Reading a nanobody interface on a CENP-V/GFA domain-containing protein

A phenylalanine in a loop of the target, a bacterial CENP-V/GFA domain-containing protein, meets all three CDR loops of our starting nanobody. Every structure and binding outcome here is computed, and none comes from an experiment.

Target sequence: MTAIEISCLCGAVKVRINGEPLVQFYCHCDDCQAVHGGAYIGVAIYPSQAVAVTQGELVSWTLKSLPRQRCAICGTPMIARVLGLGGCGVLAHRLPKGMFKPEFHIQCQHALLPIKDDLPHFAAFPARFGGVDDTVEW

Starting nanobody: EVQLVESGGGLVQPGGSLRLSCAASGFTFSKSIMSWVRQAPGKGLEWIGNIAVEGYVFYNPSLQSLVTISRDNSKNTLYLQMNSLRAEDTATYYCARVKEPFGDYDYWGQGTTVTVSS

Backbone model:
């Protein structure tokens, strides 16, 4: 996959992504709902070295243990640092259309509404990432 | 109380190999996600990779050809095998427990120092 550039809504922040994501999913956890004001969000996690801020400034604050970064001017959420995977979570709403290919839903035990698609709906997390593969009925 | 103790560091020549160990106690090691992280002098933390409960390993792609992470649940021990070492691999190497999937580290070892010098 070739390198791509994403931007915040106002264009002041540019982020270059050079590489493949480690994992992509929808997260329904309470933190994501609260921070983004939505029912769930799409996240693509890349290796940290694959993601570079090339223009503009991000403001960071940490909710619990996850630093979350957004444009200093317009507030568009851009990056969440996922230190336990050595990764940068890029929010799917900033990725080019068609590029986000989610593999599953996590934290569905906290979901506001069921999402009836063909993806696995893990109550917490898949086993390969340290969960137990329990799913919800949707 | 959770304890993580790294060992196996030392001086090694460029091109050499080294195996680091991390002895774990105070928790159910076999059900924990474990990680290796390093810090070169004057640099920030660099993630090496994670090993999940059943042995799945996710590597930093820039290091994947140099390292192998494994675990022995019967000995509560995490391993990092490093090959073809270069001067830039000089760092303090830490093992850490990943608190939850896609989350941060909740416990760190004290680190073991690897020096790659001609």
């Amino acid at each position: 996959m070739t390198a791509i550039e994403i931007s915040c809504l106002c264009g002041a922040v540019k982020v270059r992504i050079n590489g493949e994501p480690l994992v992509q999913f929808y997260c329904h956890c309470d933190d994501c709902q609260a921070v983004h004001g939505g029912a769930y969000i799409g996240v693509a996690i890349y290796p940290s070295q694959a993601v570079a801020v090339t223009q503009g400034e991000l403001v960071s604050w940490t909710l619990k243990s996850l630093p979350r970064q957004r444009c200093a001017i317009c507030g568009t959420p851009m990056i969440a640092r996922v230190l336990g995977l050595g990764g940068c979570g890029v929010l799917a709403h900033r990725l080019p259309k068609g590029m986000f290919k989610p593999e599953f839903h996590i934290q569905c035990q906290h979901a506001l509404l069921p999402i009836k698609d063909d993806l696995p709906h893990f109550a917490a997390f898949p086993a390969r990432f340290g969960g137990v593969d329990d799913t919800v009925e949707w | 109380e959770v304890q993580l103790v790294e060992s196996g560091g030392g001086l090694v020549q460029p091109g050499g190999s080294l195996r680091l160990s991390c002895a774990a106690s105070g928790f159910t090691f076999s059900k924990s996600i474990m990680s290796w992280v390093r810090q070169a002098p004057g640099k920030g933390l660099e993630w090496i990779g994670n090993i999940a409960v059943e042995g799945y390993v996710f590597y930093n792609p820039s290091l994947q050809s140099l390292v192998t992470i494994s675990r022995d649940n019967s000995k509560n021990t995490l391993y990092l095998q490093m090959n073809s070492l270069r001067a830039e691999d000089t760092a303090t190497y830490y093992c850490a427990r990943v608190k939850e999937p896609f989350g941060d580290y909740d416990y760190w070892g004290q680190g073991t120092t690897v020096t790659v010098s001609s």

Numbering runs sequentially along each chain rather than following an antibody scheme. That phenylalanine is target Phe129, and a second target loop, Leu83 to Gly86, offers nonpolar surface and backbone hydrogen bonds. Each variant puts one mutation into the baseline, the best binder so far.

Problem: Does Asp104Glu, in CDR3, help or harm predicted binding?

Solution: It harms it. Asp104 rests against target Ser65 and Leu83, whereas the glutamate variant cannot be placed reliably. The charge is unchanged, so the extra length may be responsible.

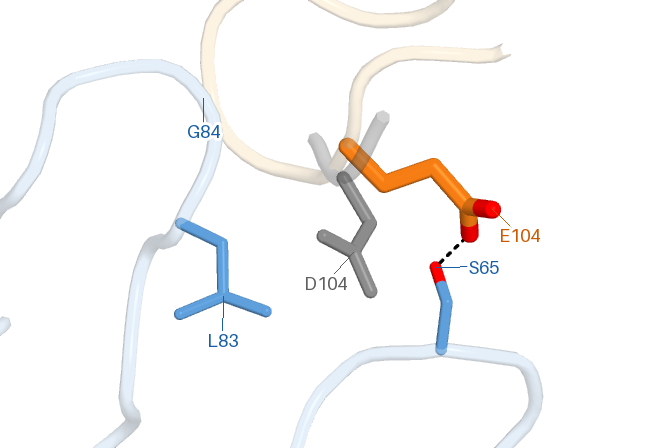
Asp104Glu with the old side chain in gray, the new in orange, and target Ser65, Leu83 and Gly84 in blue. Each close-up shows one of several predicted models, with close polar atoms joined by dashes; only those that persist from model to model count as bonds in the text.

Problem: Should Glu54Arg, in CDR2, count as a predicted gain of binding?

Solution: Yes, a large one, and it becomes the baseline. Glu54 has no consistent partner. Arg54 brushes target Ala127, Val132 and Asp133, and binder Tyr56 gains contact with Ala127. Replacing a negative charge with a positive one near Asp133 plausibly turns repulsion into attraction.

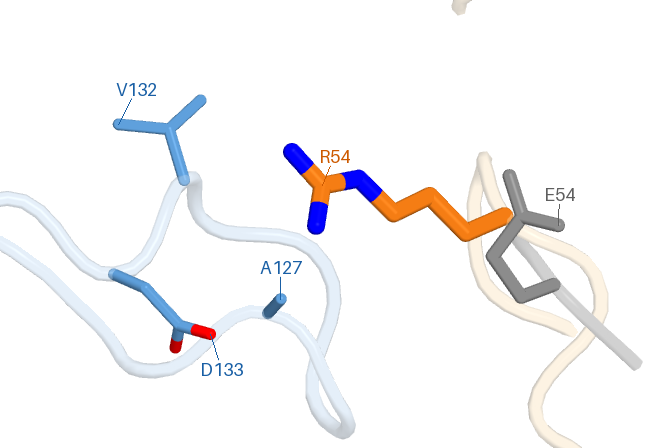
Glu54Arg beside target Ala127, Val132 and Asp133.

Problem: After Tyr105Asp, in CDR3, does modelled binding go down?

Solution: Yes, sharply. Tyr105 lies against target Leu83 and Gly84 and hydrogen-bonds to the Leu83 backbone. With aspartate, no dependable complex emerges. A short, charged side chain probably cannot cover the surface that the ring does.

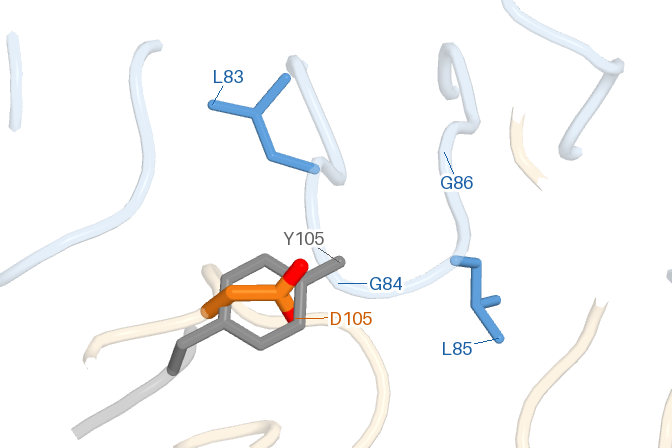
Tyr105Asp beside the target loop from Leu83 to Gly86.

Problem: How does Pro101Met, in CDR3, stack up against the baseline?

Solution: Far behind on predicted binding. Pro101 nestles against target Phe125, Phe129 and Gly130, while the methionine variant's placement is uncertain. Methionine is also nonpolar, so proline's compact shape or its restraint of the backbone may be what matters.

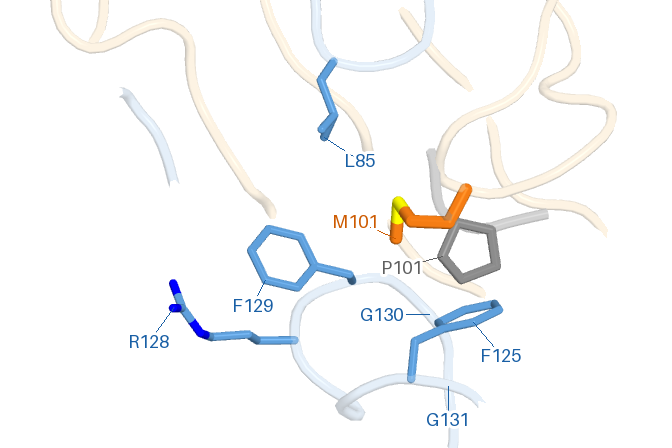
Pro101Met with target residues including Phe125, Phe129 and Gly130.

Problem: Is Pro101Lys expected to help binding or harm it?

Solution: To harm it greatly. Proline's fit against the target phenylalanines gives way to an unresolved interface. Lysine presumably loosens the loop and also brings a charge to a nonpolar patch.

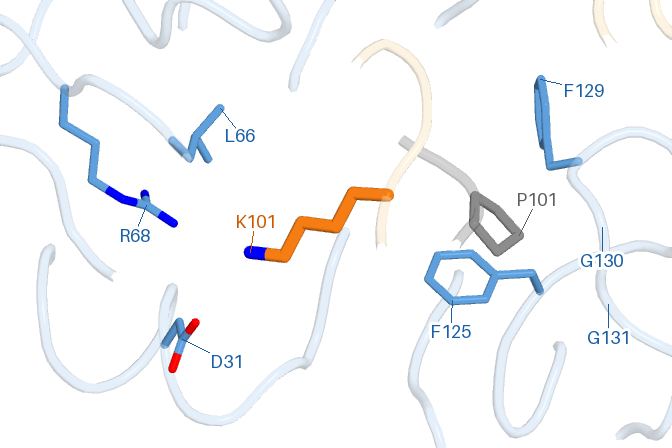
Pro101Lys with target residues including Asp31, Phe125 and Phe129.

Problem: With Arg54 now in place, is Asp104Glu a gain-of-binding variant?

Solution: No, it again loses predicted binding. In this baseline Asp104 touches target Leu83, and Glu104 touches Ser65 instead. The longer side chain seems to make an unprofitable trade of neighbours.

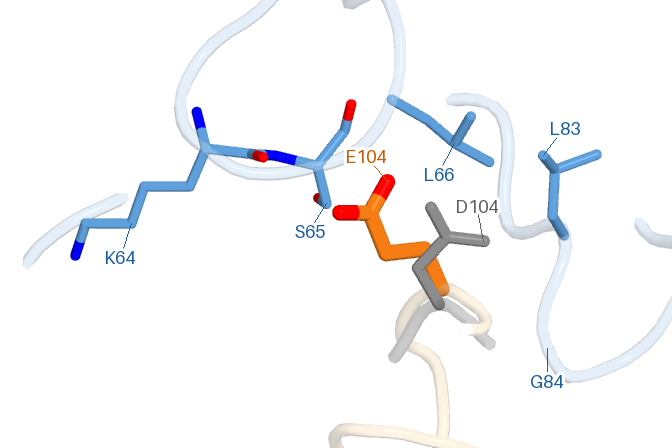
Asp104Glu with target Lys64, Ser65, Leu66, Leu83 and Gly84.

Problem: Does computed binding fall with Phe58Tyr, in CDR2?

Solution: Yes, a long way. Phe58 sits among target Leu22, Leu85 and Phe129, and the tyrosine variant finds no trustworthy orientation. Its added hydroxyl may crowd these oily neighbours or be buried without a partner.

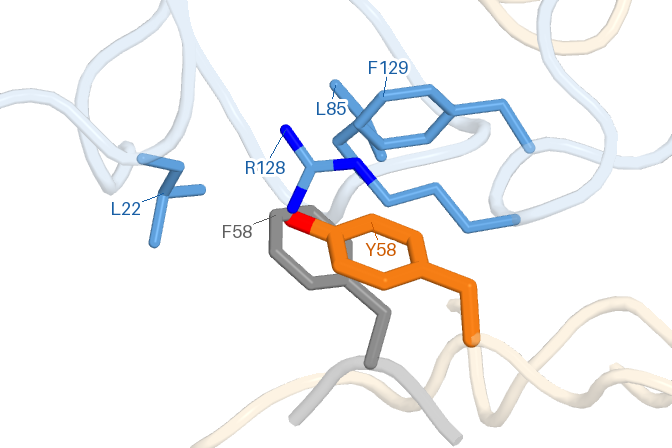
Phe58Tyr amid target Leu22, Leu85, Arg128 and Phe129.

Problem: Where does Tyr56Leu, in CDR2, stand relative to the baseline?

Solution: Far behind in the prediction. Tyr56 lies along target Ala127 and Arg128, but with leucine the binding geometry is in doubt. A flat ring can rest against an arginine in a way that a branched chain probably cannot match.

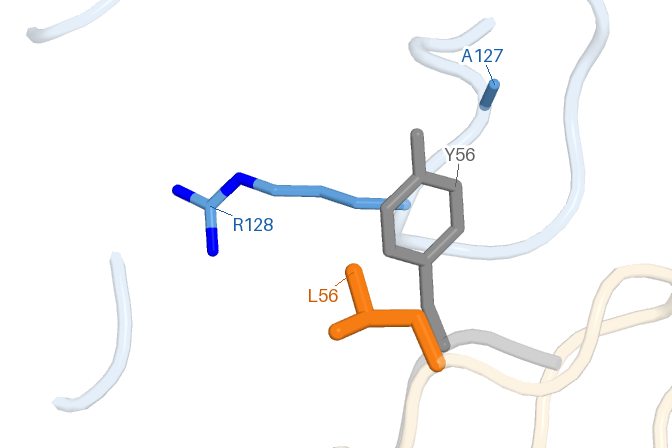
Tyr56Leu laid onto the earlier design's pose, beside target Ala127 and Arg128.

Problem: Does Pro101Val help or hurt modelled binding?

Solution: It hurts badly. No reliable arrangement replaces proline's contacts with target Phe125, Phe129 and Gly130. Valine is small and nonpolar yet fares poorly, as methionine and lysine do, which suggests that the proline ring itself matters.

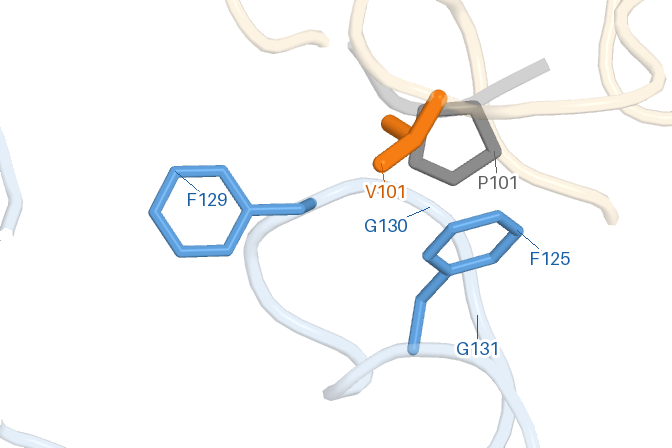
Pro101Val against target Phe125, Phe129, Gly130 and Gly131.

Problem: Would you call Ile33Ser, in CDR1, a gain-of-binding variant?

Solution: No, the predicted loss is large. Ile33 covers target Gly130, and the serine variant has no settled position. Glycine leaves the target backbone accessible, and serine is probably too short and polar to cover it.

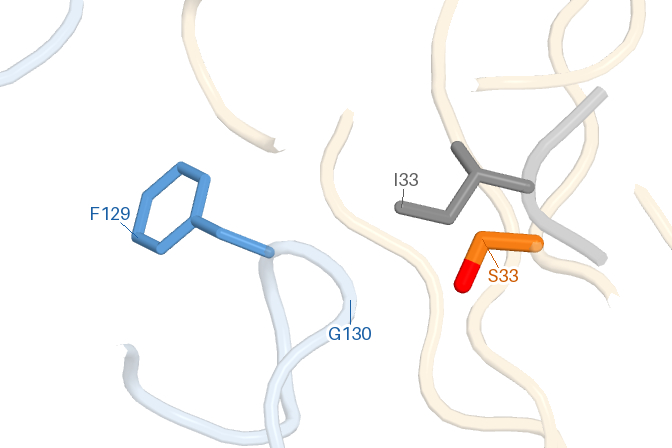
Ile33Ser next to target Phe129 and Gly130.

Problem: After Tyr56Asn, is binding expected to drop?

Solution: Yes, steeply. Tyrosine's contact with target Ala127 and Arg128 gives way to an uncertain complex. A smaller polar residue stands in no better than leucine, pointing to the value of the broad aromatic face.

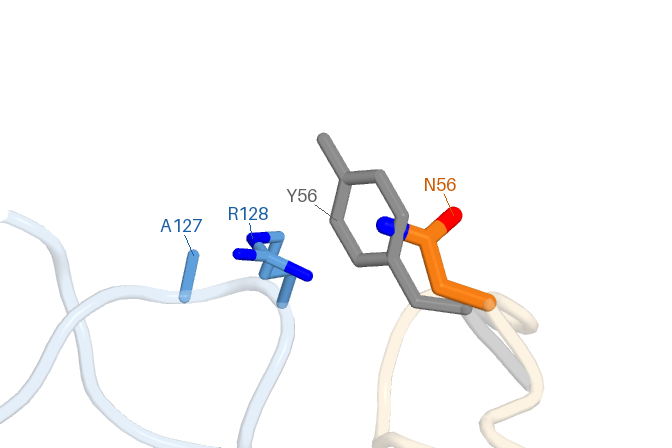
Tyr56Asn laid onto the earlier design's pose, with target Ala127 and Arg128.

Problem: How does Ile33Phe compare with the baseline?

Solution: It trails far behind in computed binding. Where isoleucine meets target Gly130, phenylalanine yields no convincing fit. Taken with serine, this suggests that the position needs a nonpolar side chain of moderate size.

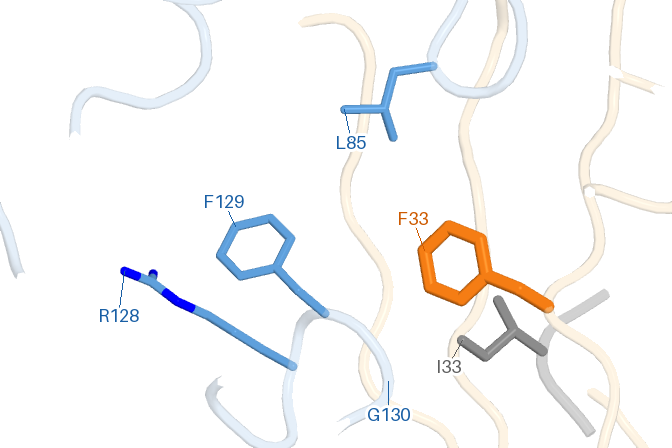
Ile33Phe near target Leu85, Arg128, Phe129 and Gly130.

Problem: Plainly put, does Val53Pro, in CDR2, help or harm predicted binding?

Solution: It helps, and joins Arg54 in the baseline. Val53 makes no lasting contact, whereas Pro53 reaches target Gly130 and may also stiffen the CDR2 turn. The gain comes even though binder Tyr105 loses its hydrogen bond to the target Leu83 backbone.

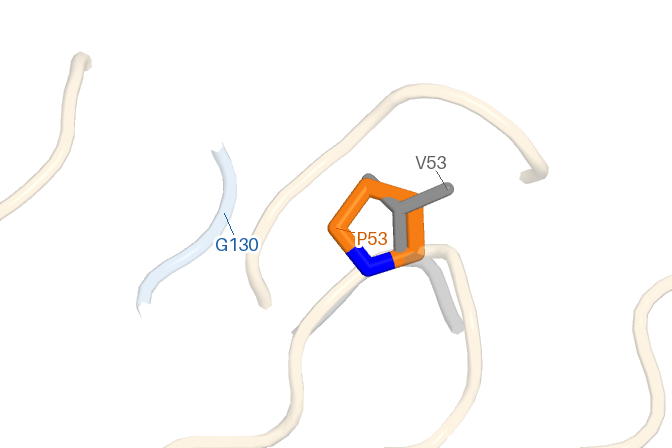
Val53Pro beside target Gly130.

Problem: Should Phe58Leu be considered a gain-of-binding variant?

Solution: Yes, the predicted gain is large, and it is carried forward. Leu58 keeps target Leu85 and Phe129 but lets go of Leu22. In the binder framework, Trp47 now meets target Gly86, Asn60 hydrogen-bonds to target Gln49, and Pro61 touches target Pro47. A smaller nonpolar residue may let the framework settle closer, which also fits the setback with the larger tyrosine.

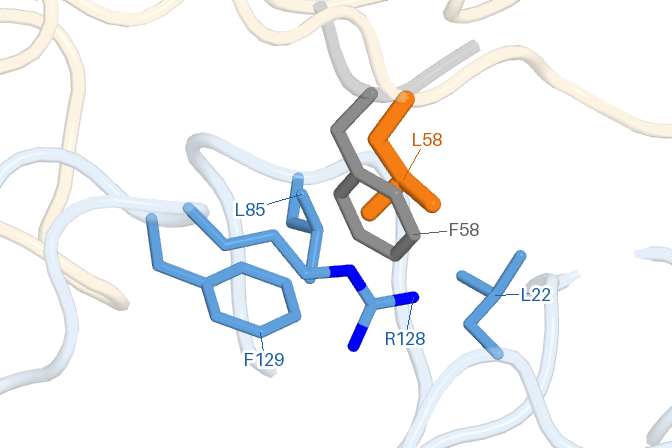
Phe58Leu amid target Leu22, Leu85, Arg128 and Phe129.

Problem: On this new baseline, does Tyr56Leu lower modelled binding?

Solution: Yes, it goes down. Leu56 still touches target Arg128 but misses Ala127, supporting the idea that the ring is needed to span both.

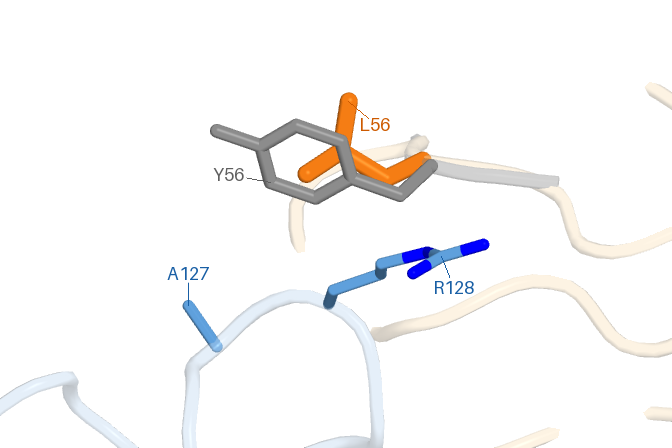
Tyr56Leu beside target Ala127 and Arg128.

Problem: How does Ser35Phe, in CDR1, measure up to the baseline?

Solution: Far behind on predicted binding. Ser35 only grazes target Gly84, while Phe35 presses on Gly84 and Leu85, and binder Ala52 gains contact with target Arg128. However, binder Asn50 loses its hydrogen bond to the Gly84 backbone, and binder Trp47 and Leu58 part from target Gly86 and Leu85, respectively. The ring seems to act as a wedge.

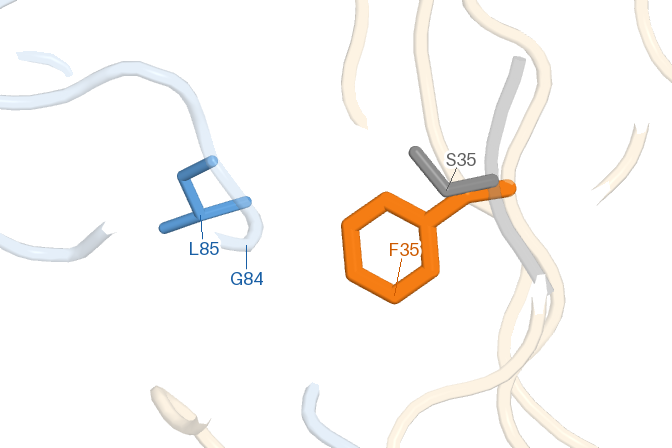
Ser35Phe next to target Gly84 and Leu85.

Problem: Is Val98Thr, in CDR3, a help or a harm to computed binding?

Solution: A harm. Either residue just skims target Gly84, but with threonine the hydrogen bond from binder Asn50 to that glycine's backbone disappears. The new hydroxyl may disturb it, though the contacts do not show how.

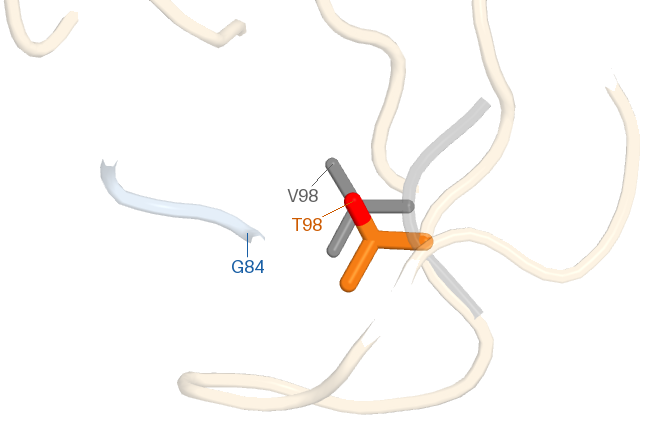
Val98Thr near target Gly84.

Problem: Does Ala52Leu, in CDR2, qualify as a predicted gain of binding?

Solution: No, it is a heavy loss. Ala52 lightly touches the target stretch from Ala127 to Gly130, and the leucine variant cannot be positioned with confidence. There is probably room for little more than a methyl group.

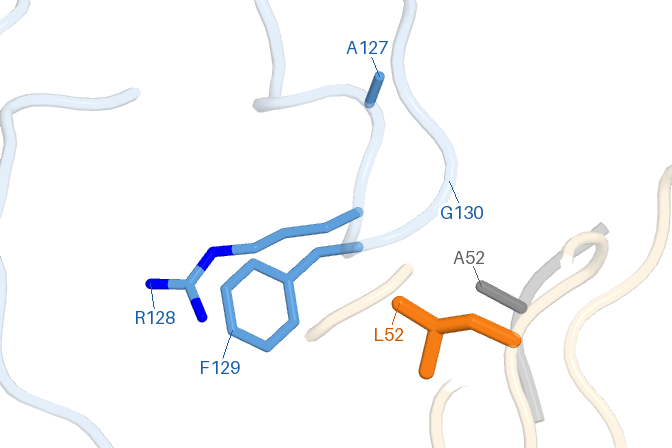
Ala52Leu facing target Ala127, Arg128, Phe129 and Gly130.

The best design overall carries Val53Pro, Glu54Arg and Phe58Leu. Its predicted binding is far better than that of the start, and its interface is modelled with confidence.

Final nanobody: EVQLVESGGGLVQPGGSLRLSCAASGFTFSKSIMSWVRQAPGKGLEWIGNIAPRGYVLYNPSLQSLVTISRDNSKNTLYLQMNSLRAEDTATYYCARVKEPFGDYDYWGQGTTVTVSS

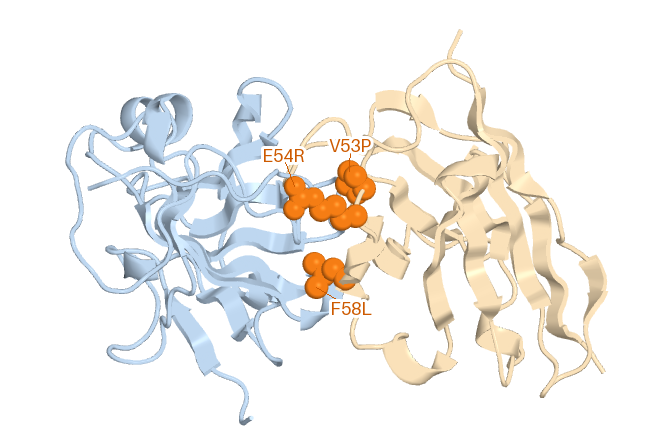
The whole final complex, with the target in pale blue, the binder in pale orange and the side chains that differ from the start as orange spheres.

What, then, does this target want? Around its Phe129 loop, the predictions favor closely fitted binder side chains: prolines at 53 and 101, isoleucine at 33, a small residue at 52 and tyrosine at 56. They also favor arginine at 54, which forms a salt bridge with target Asp133 in the final model. Binder Phe102 occupies a hydrophobic pocket of target Phe25, Ile45, Leu85, Ile106, Phe125 and Phe129, although no variant tests it.

Along the target loop from Leu83 to Gly86, the predictions favor leucine at binder position 58, the short acid at 104 and tyrosine at 105, with Trp47 packed alongside and Asn50 and Gly103 hydrogen-bonded to the target Gly84 backbone. They disfavor added bulk at binder positions 33, 35 and 52, polar replacements at 33, 58 and 98, and giving up the rings at 56, 101 and 105.